Interviewer: What is the target, and where does the binder sit?

Designer: It is a cupin type-2 domain-containing protein from Xylariales fungi, and the site spans several strands and neighbouring loops. All structures and outcomes here are a model's predictions, plausible but never measured.

Interviewer: Here is the target: MDITIDENEPEDSVDRYAMDTYVSGEEQLFIPPHWHKNHAEYLTVLEGRMEVSLDGQKVIVEAGDPPVLVARRVVHSIKSFEGERLVFRERPDPAGLYKAL

And the starting antibody Fv: VH: DVQLQESGPSLVKPSQTLSLTCSVTGDSDTKIFWSWIRKFPGNRLEYMGYVYVNGVAVYNPSLKSRISITRDTSKNQYYLDLNSVTTEDTATYYCANFPGRYWGQGTLVTVSA VL: DIVLTQSPATLSVTPGNSVSLSCRASQSVGNLVHWYQQKSHESPRLLIKAANKLMSGIPSRFSGSGSGTDFTLSINSVETEDFGMYFCQQTLHPNQTFGGGTKLEIK

Computed backbone of the complex, before any changes:
């Protein structure tokens, strides 16, 4: 997991803070269903693909797809595929370090 | 294969709402993102926004106060409403799936008094 | 907003020669730059996804490279059917943007 801060962006910019998660393919990532009260987030696949569930609706997101907006209080889960590399980025809205600490 | 077709008026008066429909045929895959893109005179492309399969739309911030992108999944149709148009909204409007593999043929909309 | 600057604005080439088209981003966009071709009176056609992934049905003379802020579309041995406009697009940020385009024309 890598955290990126673009200090040229305003503090409230969705482009300022990012958290990148790397899955080597030797393990399978599963982030169980949960939701966030105080922020939305954009999910962007940088390499590979992942399954995202949004209030129970499952979709496959792959590199090149536009960011998926997960609104506040939307139940979501993330699952990687066995044997496949995955890199994805999370960006909170409003901006902040909600997951870094 | 997926086929996209834009429909709507070709002439709109300033201050009115521009309303376009994108009709999608040949694909029942609901995992595809659907977007609206416009091309101004002079070959400048502008991304207007997209709607994700769950109905959530993401908009270009410069248009956010006057744009709406919606869908009717029972008809496989996606809609663009752009309020309060000016002559600067004159462009060819495209609907496309993301990552832009399938595009409609485009429809020229002229905003003129 | 992330500005994508394409250069040159116009590129004149004799068929059979190779060319490179530049797309430069005002800040890093990772590898999420896509290349489109648009010929006169046609809709755009996606050539390259995610910097370097050639789309199915696109001739192998097209290739893409780069990451971060500097991206290149290369056409090895340009054919007459390749003339037209070329656009880059970034999709890393929610406010997606296109470059201003490069016109590829016959010399």
């Amino acid at each position: 997991m890598d955290i990126t801060i673009d200090e040229n962006e305003p503090e409230d910019s969705v482009d300022r803070y990012a958290m990148d998660t790397y899955v080597s393919g030797e393990e399978q990532l599963f982030i169980p269903p949960h939701w966030h009260k105080n922020h939305a987030e954009y999910l962007t696949v940088l390499e590979g693909r992942m399954e995202v569930s949004l209030d129970g609706q499952k979709v496959i997101v792959e590199a090149g797809d536009p960011p998926v907006l997960v609104a506040r209080r939307v139940v979501h889960s993330i699952k990687s595929f066995e044997g496949e590399r995955l890199v994805f980025r999370e960006r909170p809205d409003p901006a902040g370090l909600y997951k870094a600490l | 294969d997926v086929q996209l077709q834009e429909s709507g008026p070709s002439l709109v008066k300033p201050s009115q709402t521009l309303s376009l429909t994108c009709s999608v045929t040949g694909d029942s895959d609901t995992k595809i993102f659907w977007s609206w893109i416009r091309k101004f005179p002079g070959n400048r492309l502008e991304y207007m926004g997209y709607v994700y399969v769950n109905g959530v739309a993401v908009y270009n911030p410069s248009l956010k106060s006057r744009i709406s992108i919606t869908r009717d999944t029972s008809k496989n149709q996606y809609y663009l409403d752009l309020n309060s148009v000016t002559t600067e909204d004159t462009a060819t409007y495209y609907c496309a799936n993301f990552p832009g593999r399938y595009w409609g043929q485009g429809t020229l909309v002229t905003v003129s008094a | 907003d992330i500005v994508l600057t394409q250069s040159p604005a116009t590129l004149s080439v004799t068929p059979g020669n190779s060319v490179s088209l530049s797309c430069r981003a005002s800040q890093s966009v990772g590898n999420l730059v896509h290349w489109y071709q648009q010929k006169s009176h046609e809709s755009p056609r996606l050539l390259i996804k995610a910097a370097n992934k050639l789309m199915s049905g696109i001739p192998s003379r097209f290739s893409g490279s780069g990451s971060g802020t500097d991206f290149t579309l290369s056409i090895n041995s340009v054919e007459t059917e390749d003339f037209g406009m070329y656009f880059c697009q970034q999709t890393l940020h929610p406010n997606q943007t296109f470059g201003g385009g490069t016109k590829l024309e016959i010399k």

How do we name residues?

Designer: H: marks the heavy chain, L: the light, and target residues have no prefix. Numbering is sequential along each chain. Each variant is compared with the incumbent, the best design so far.

Interviewer: Take H:Y50F with L:N31W. H:Y50, in CDR-H2, rests on P66 and hydrogen-bonds to the P67 backbone; L:N31, in CDR-L1, grazes L46. Is the predicted binder stronger or weaker?

Designer: Far weaker, and the model cannot place it reliably. Phenylalanine lacks the hydroxyl for that backbone bond, which may matter, though the bulky tryptophan could also be responsible.

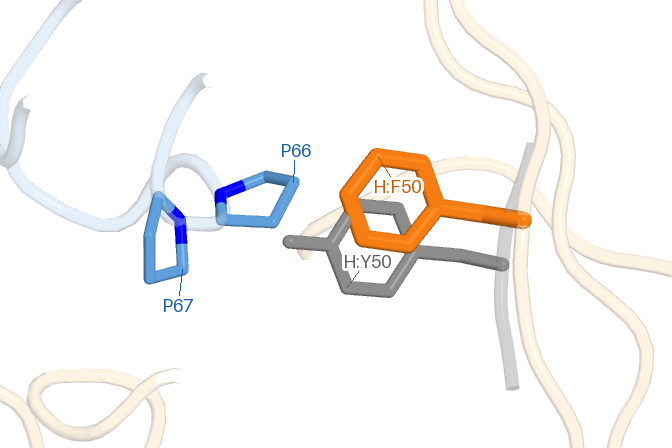
H:Y50F beside target P66 and P67, with the old side chain gray, the new one orange and target residues blue. Only one of the repeated predictions is pictured each time, with dashes for its possible hydrogen bonds; the discussion ignores those that don't recur across predictions.

Interviewer: Report the expected outcome of H:F33I with H:Y50W. H:F33, in CDR-H1, lies against D65, P66 and V68, alongside H:Y50.

Designer: Likely impaired, again without a dependable pose. Both swaps reshape the aromatic surface around P66, and tryptophan also lacks the hydroxyl, but their effects can't be separated.

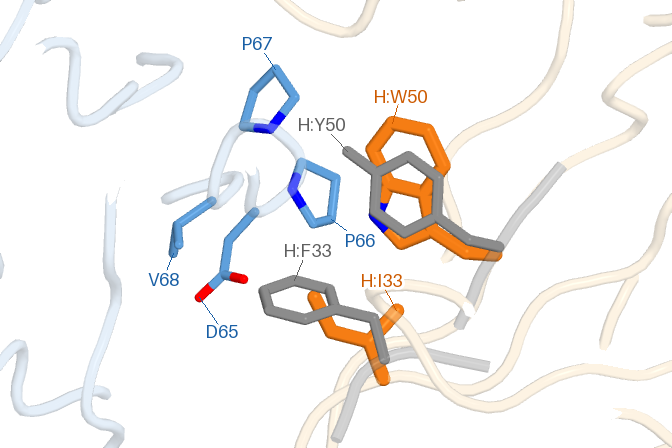
H:F33I and H:Y50W with target D65, P66, P67 and V68.

Interviewer: Do H:D29S and L:P94I do anything to binding? H:D29, in CDR-H1, has no lasting contact; L:P94, in CDR-L3, touches V14 and Y42.

Designer: Yes, they strengthen predicted binding, and this becomes the incumbent. L:I94 meets D15, Y42, P67 and R91, and its backbone hydrogen-bonds to D15, plausibly using the amide hydrogen proline lacks. L:H93 trades its D15 bond for D6, and L:Q27 bonds to D6 and N8. H:S29 stays out of contact, though it may contribute.

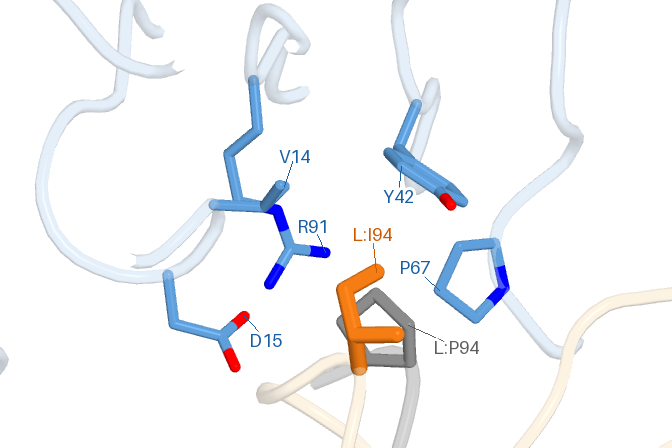
L:P94I among target V14, D15, Y42, P67 and R91.

Interviewer: What do L:H93E and L:I94P do? L:H93 bonds to D6 and touches E9 and D15, while L:I94 has the contacts just described.

Designer: They weaken modelled binding. Proline keeps Y42 and P67 but loses the D15 bond, and glutamate puts negative charge near D15, probably causing repulsion. The L:Q27 bonds and the L:L92 backbone bond to R91 also go.

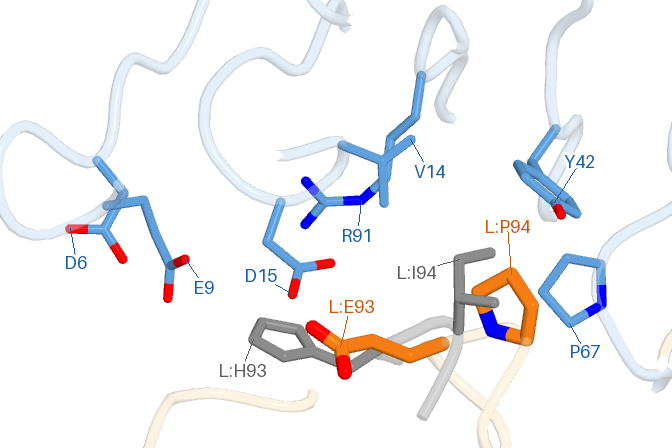
L:H93E and L:I94P near target D6, E9, D15, Y42 and P67.

Interviewer: Up, down or flat for H:V56L with L:L32W? H:V56, in CDR-H2, contacts L69; L:L32, in CDR-L1, skims T44, V45, L46 and G64.

Designer: Down, in the prediction. H:L56 keeps L69, and L:W32 reaches L46, A63 and G64. But L:H34 loses G64, and the E62 salt bridge passes from framework residue L:K49 to H:K31. The large ring may displace its neighbours.

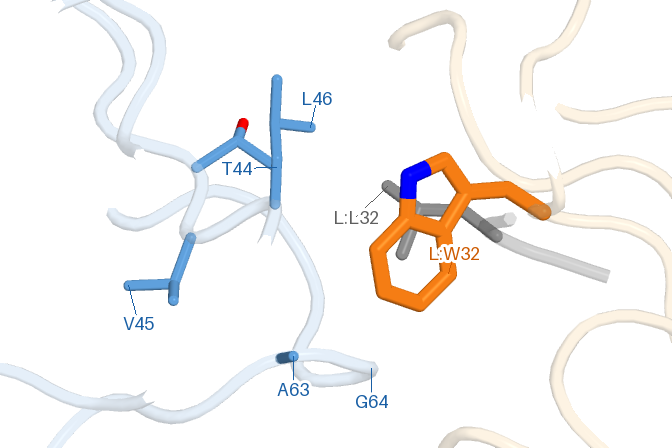
L:L32W beside target T44, V45, L46, A63 and G64.

Interviewer: Stronger or weaker with H:V56W and L:L92Y? H:V56 touches L69, and L:L92, in CDR-L3, bonds to R91 through its backbone.

Designer: Weaker, as computed. Yet tryptophan adds A71 and V74, and tyrosine hydrogen-bonds to R89 while keeping the R91 bond. The contacts don't explain the decline.

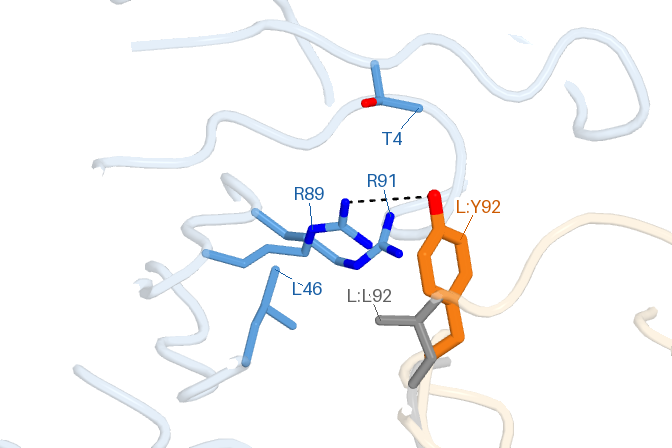
L:L92Y near target L46, R89 and R91.

Interviewer: What is expected of H:N54E with H:A57I, both in CDR-H2? H:N54 brushes L54 and Q57, and H:A57 brushes L69.

Designer: Likely comparable, so the incumbent stays. Glutamate only grazes Q57, and isoleucine makes no lasting contact. H:F33 and H:V58 lose some packing while CDR-L3 gains contacts at V14 and D15, perhaps balancing out.

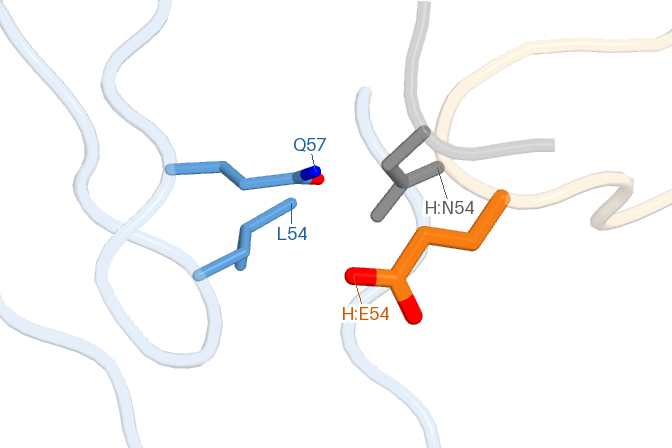
H:N54E beside target L54 and Q57.

Interviewer: Does H:F33H with H:A57F change anything? H:F33 covers D65, P66 and V68, while H:A57 is just within reach of L69.

Designer: Not really; the prediction is neutral, and neither is kept. Histidine retains only P66, H:F57 finds no steady partner, and H:Y52 loses its bond to the L69 backbone. A flat ring against P66 may suffice at H:33.

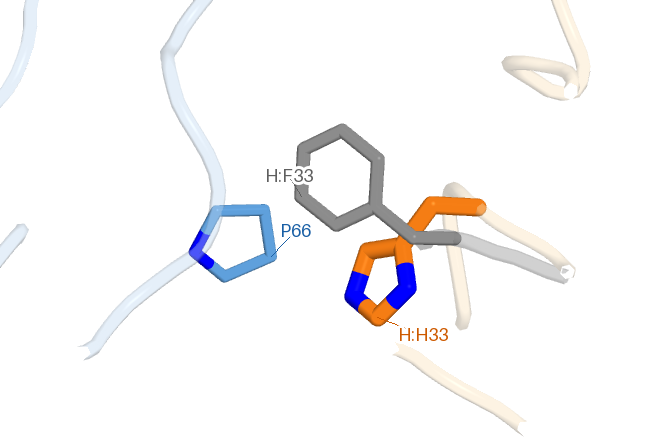
H:F33H at target P66, with the old binder laid onto the new pose.

Interviewer: What do L:L92I and L:I94F do? The old residues make the backbone bonds to R91 and D15 respectively, and L:I94 also nestles against Y42, P67 and R91.

Designer: They weaken predicted binding. L:I92 now bonds to T44 and touches L46, while L:F94 keeps only Y42. Both original backbone bonds vanish, as does the L:K49 salt bridge to D65, suggesting the new shapes shift the loop.

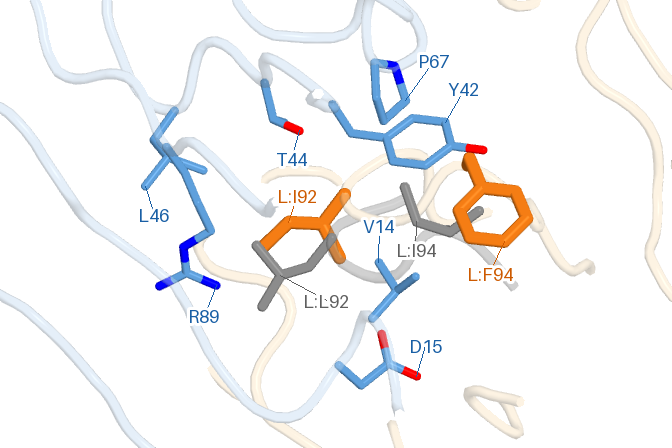
L:L92I and L:I94F among target D15, Y42, T44, L46 and P67.

Interviewer: Up, down or flat for L:L92F with L:H93E? They replace the leucine bonded to R91 and the histidine facing D6, E9 and D15.

Designer: Sharply down in the model, with no trustworthy pose. Glutamate beside that acidic patch is again a suspect, but phenylalanine could share the blame.

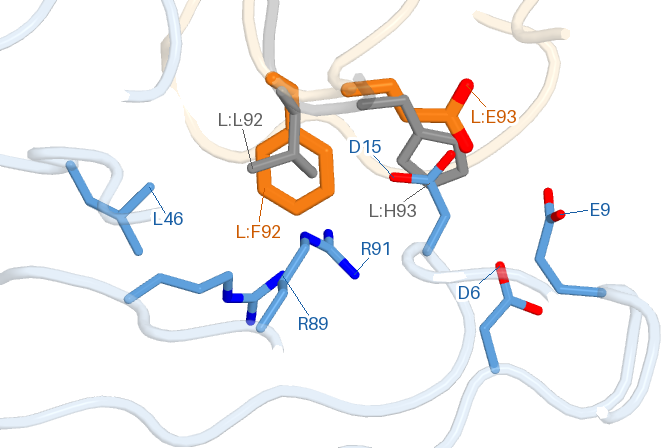
L:L92F and L:H93E with target D6, E9, D15, R89 and R91.

Interviewer: Consider H:V58F with L:L92Q. H:V58, in CDR-H2, sits against Y42 and L69, and L:L92 has its R91 bond. Stronger or weaker?

Designer: Predicted to be much weaker, and the placement is uncertain. Phenylalanine may overfill the valine's space, or polar glutamine may suit L:92 poorly.

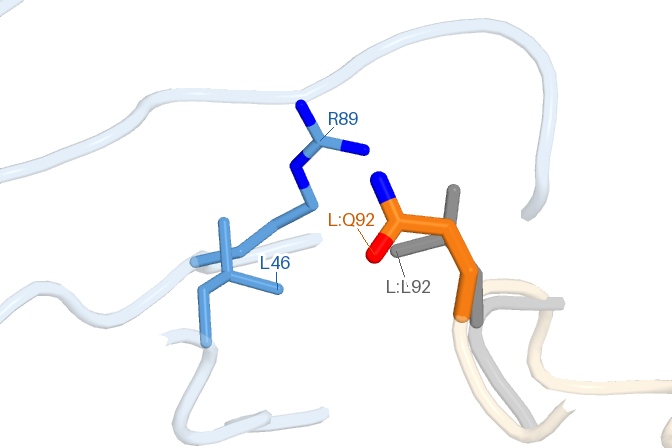
L:L92Q near target L46 and R89.

Interviewer: Give the expected outcome of L:N31R with L:L92D. L:N31 hardly reaches L46, and L:L92 bonds to R91.

Designer: Likely impaired, although aspartate forms salt bridges with R89 and R91. L:R31 has no lasting contact, L:Q27 loses N8 and L:H93 loses E9. The salt bridges may not repay the cost of stripping water from those charges.

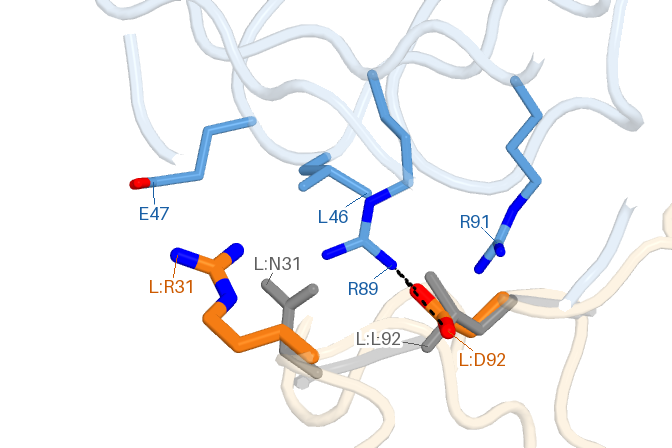
L:N31R and L:L92D near target L46, E47, R89 and R91.

Interviewer: Do H:Y50M and H:Y52T affect binding? H:Y50 covers P66 and P67, bonding to the P67 backbone. H:Y52, also in CDR-H2, touches L54 and V68 and bonds to the L69 backbone.

Designer: Yes, they are computed to weaken it. Methionine keeps only P66, and threonine has no steady contact. Losing the rings and both backbone bonds is the likely cause.

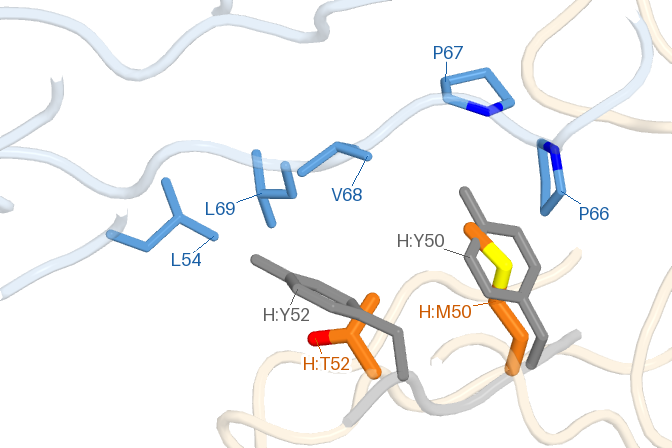
H:Y50M and H:Y52T beside target L54, P66, P67, V68 and L69.

Interviewer: What about H:N54K with L:G30D? H:N54 skims L54 and Q57; L:G30, in CDR-L1, has no regular partner.

Designer: They weaken modelled binding. Lysine only brushes Q57. Aspartate forms a salt bridge with R89, but L:H93 loses its D6 bond and L:I94 loses R91, so the new pairing may come at the expense of CDR-L3.

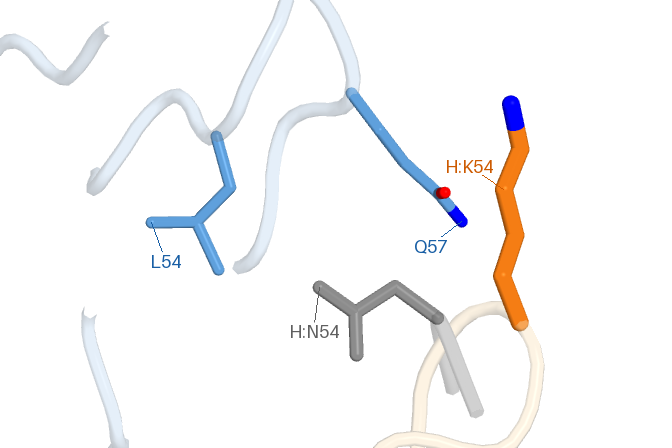
H:N54K beside target L54 and Q57.

Interviewer: Up, down or flat for H:V53L with L:G30F? H:V53, in CDR-H2, grazes Q57 and V59, and L:G30 has no steady contact.

Designer: Up, by prediction, making a new incumbent. L:F30 settles against L46 and L:I94 gains V14, while H:L53 has no lasting contact. The bonds from H:Y52 to L69 and L:Q27 to N8 go. Covering the hydrophobic L46 plausibly helps, though neither swap is tested alone.

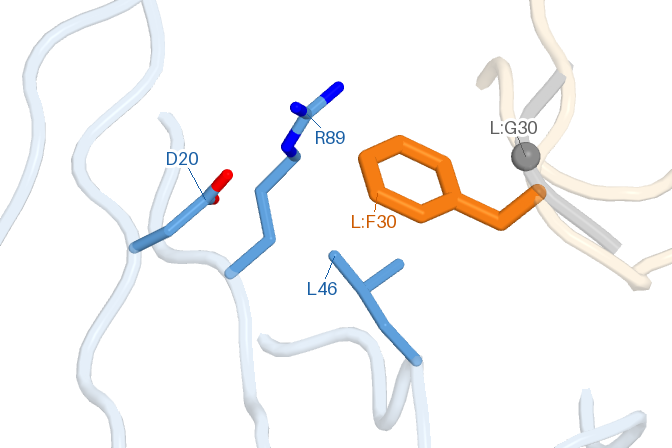
L:G30F near target D20, L46 and R89.

Interviewer: Stronger or weaker with H:F98S and L:Q96I? H:F98, in CDR-H3, lies against D65 and P66; L:Q96, in CDR-L3, only skims P66 and P67.

Designer: Stronger, as modelled, and both are kept. Serine hardly reaches P66, but isoleucine now presses against it. H:Y52 bonds to the P66 backbone, L:T91 to the G64 backbone, and L:H93 switches from D6 to D15. Perhaps the smaller serine lets the loop settle while isoleucine supplies nonpolar cover.

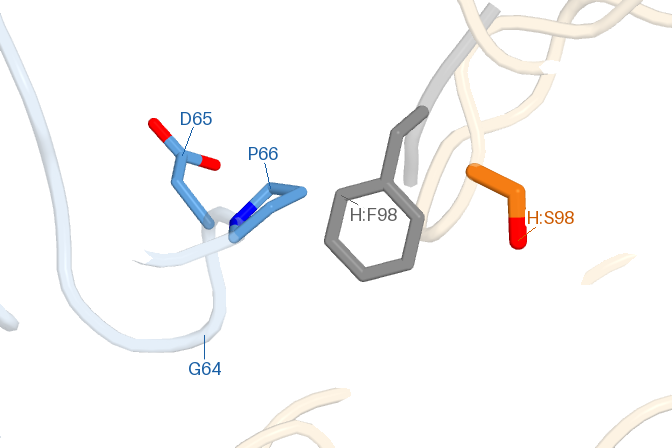
H:F98S beside target G64, D65 and P66.

Interviewer: Which design is best overall?

Designer: That one, carrying H:D29S, H:V53L, H:F98S, L:G30F, L:P94I and L:Q96I. It is predicted to bind far better than the start, with a confidently modelled interface.

Its sequences are: VH: DVQLQESGPSLVKPSQTLSLTCSVTGDSSTKIFWSWIRKFPGNRLEYMGYVYLNGVAVYNPSLKSRISITRDTSKNQYYLDLNSVTTEDTATYYCANSPGRYWGQGTLVTVSA VL: DIVLTQSPATLSVTPGNSVSLSCRASQSVFNLVHWYQQKSHESPRLLIKAANKLMSGIPSRFSGSGSGTDFTLSINSVETEDFGMYFCQQTLHINITFGGGTKLEIK

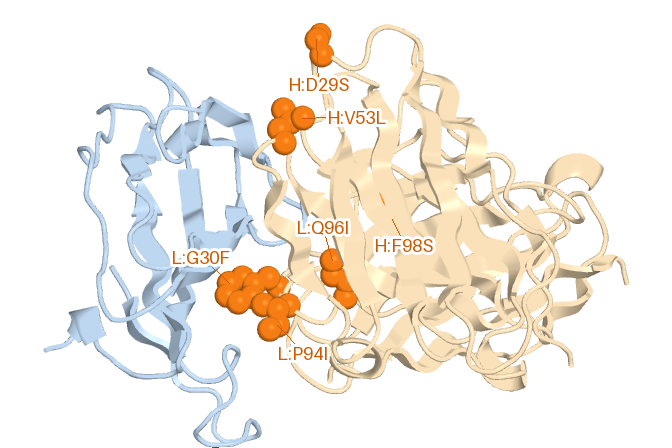
The final complex, with the target pale blue, the binder pale orange and side chains that differ from the start as orange spheres.

Interviewer: So what does this target want from a binder?

Designer: The predictions favor rings and nonpolar side chains around P66 and P67: tyrosines at H:50 and H:52, which also bond to the target backbone, phenylalanine or histidine at H:33, and isoleucine at L:96 paired with serine at H:98. Valines at H:56 and H:58 cover L69, and phenylalanine at L:30 covers L46.

In CDR-L3, they favor leucine at L:92, histidine at L:93 and isoleucine at L:94, holding R91, D15 and Y42. L:K49 supplies positive charge for E62 and D65.

They disfavor acid at L:93, replacing H:Y50 or L:L92, and added bulk at L:32, H:56 or H:58, although every such swap came with another. Variants with new salt bridges to R89 also fare worse, so extra contacts alone don't promise better predicted binding.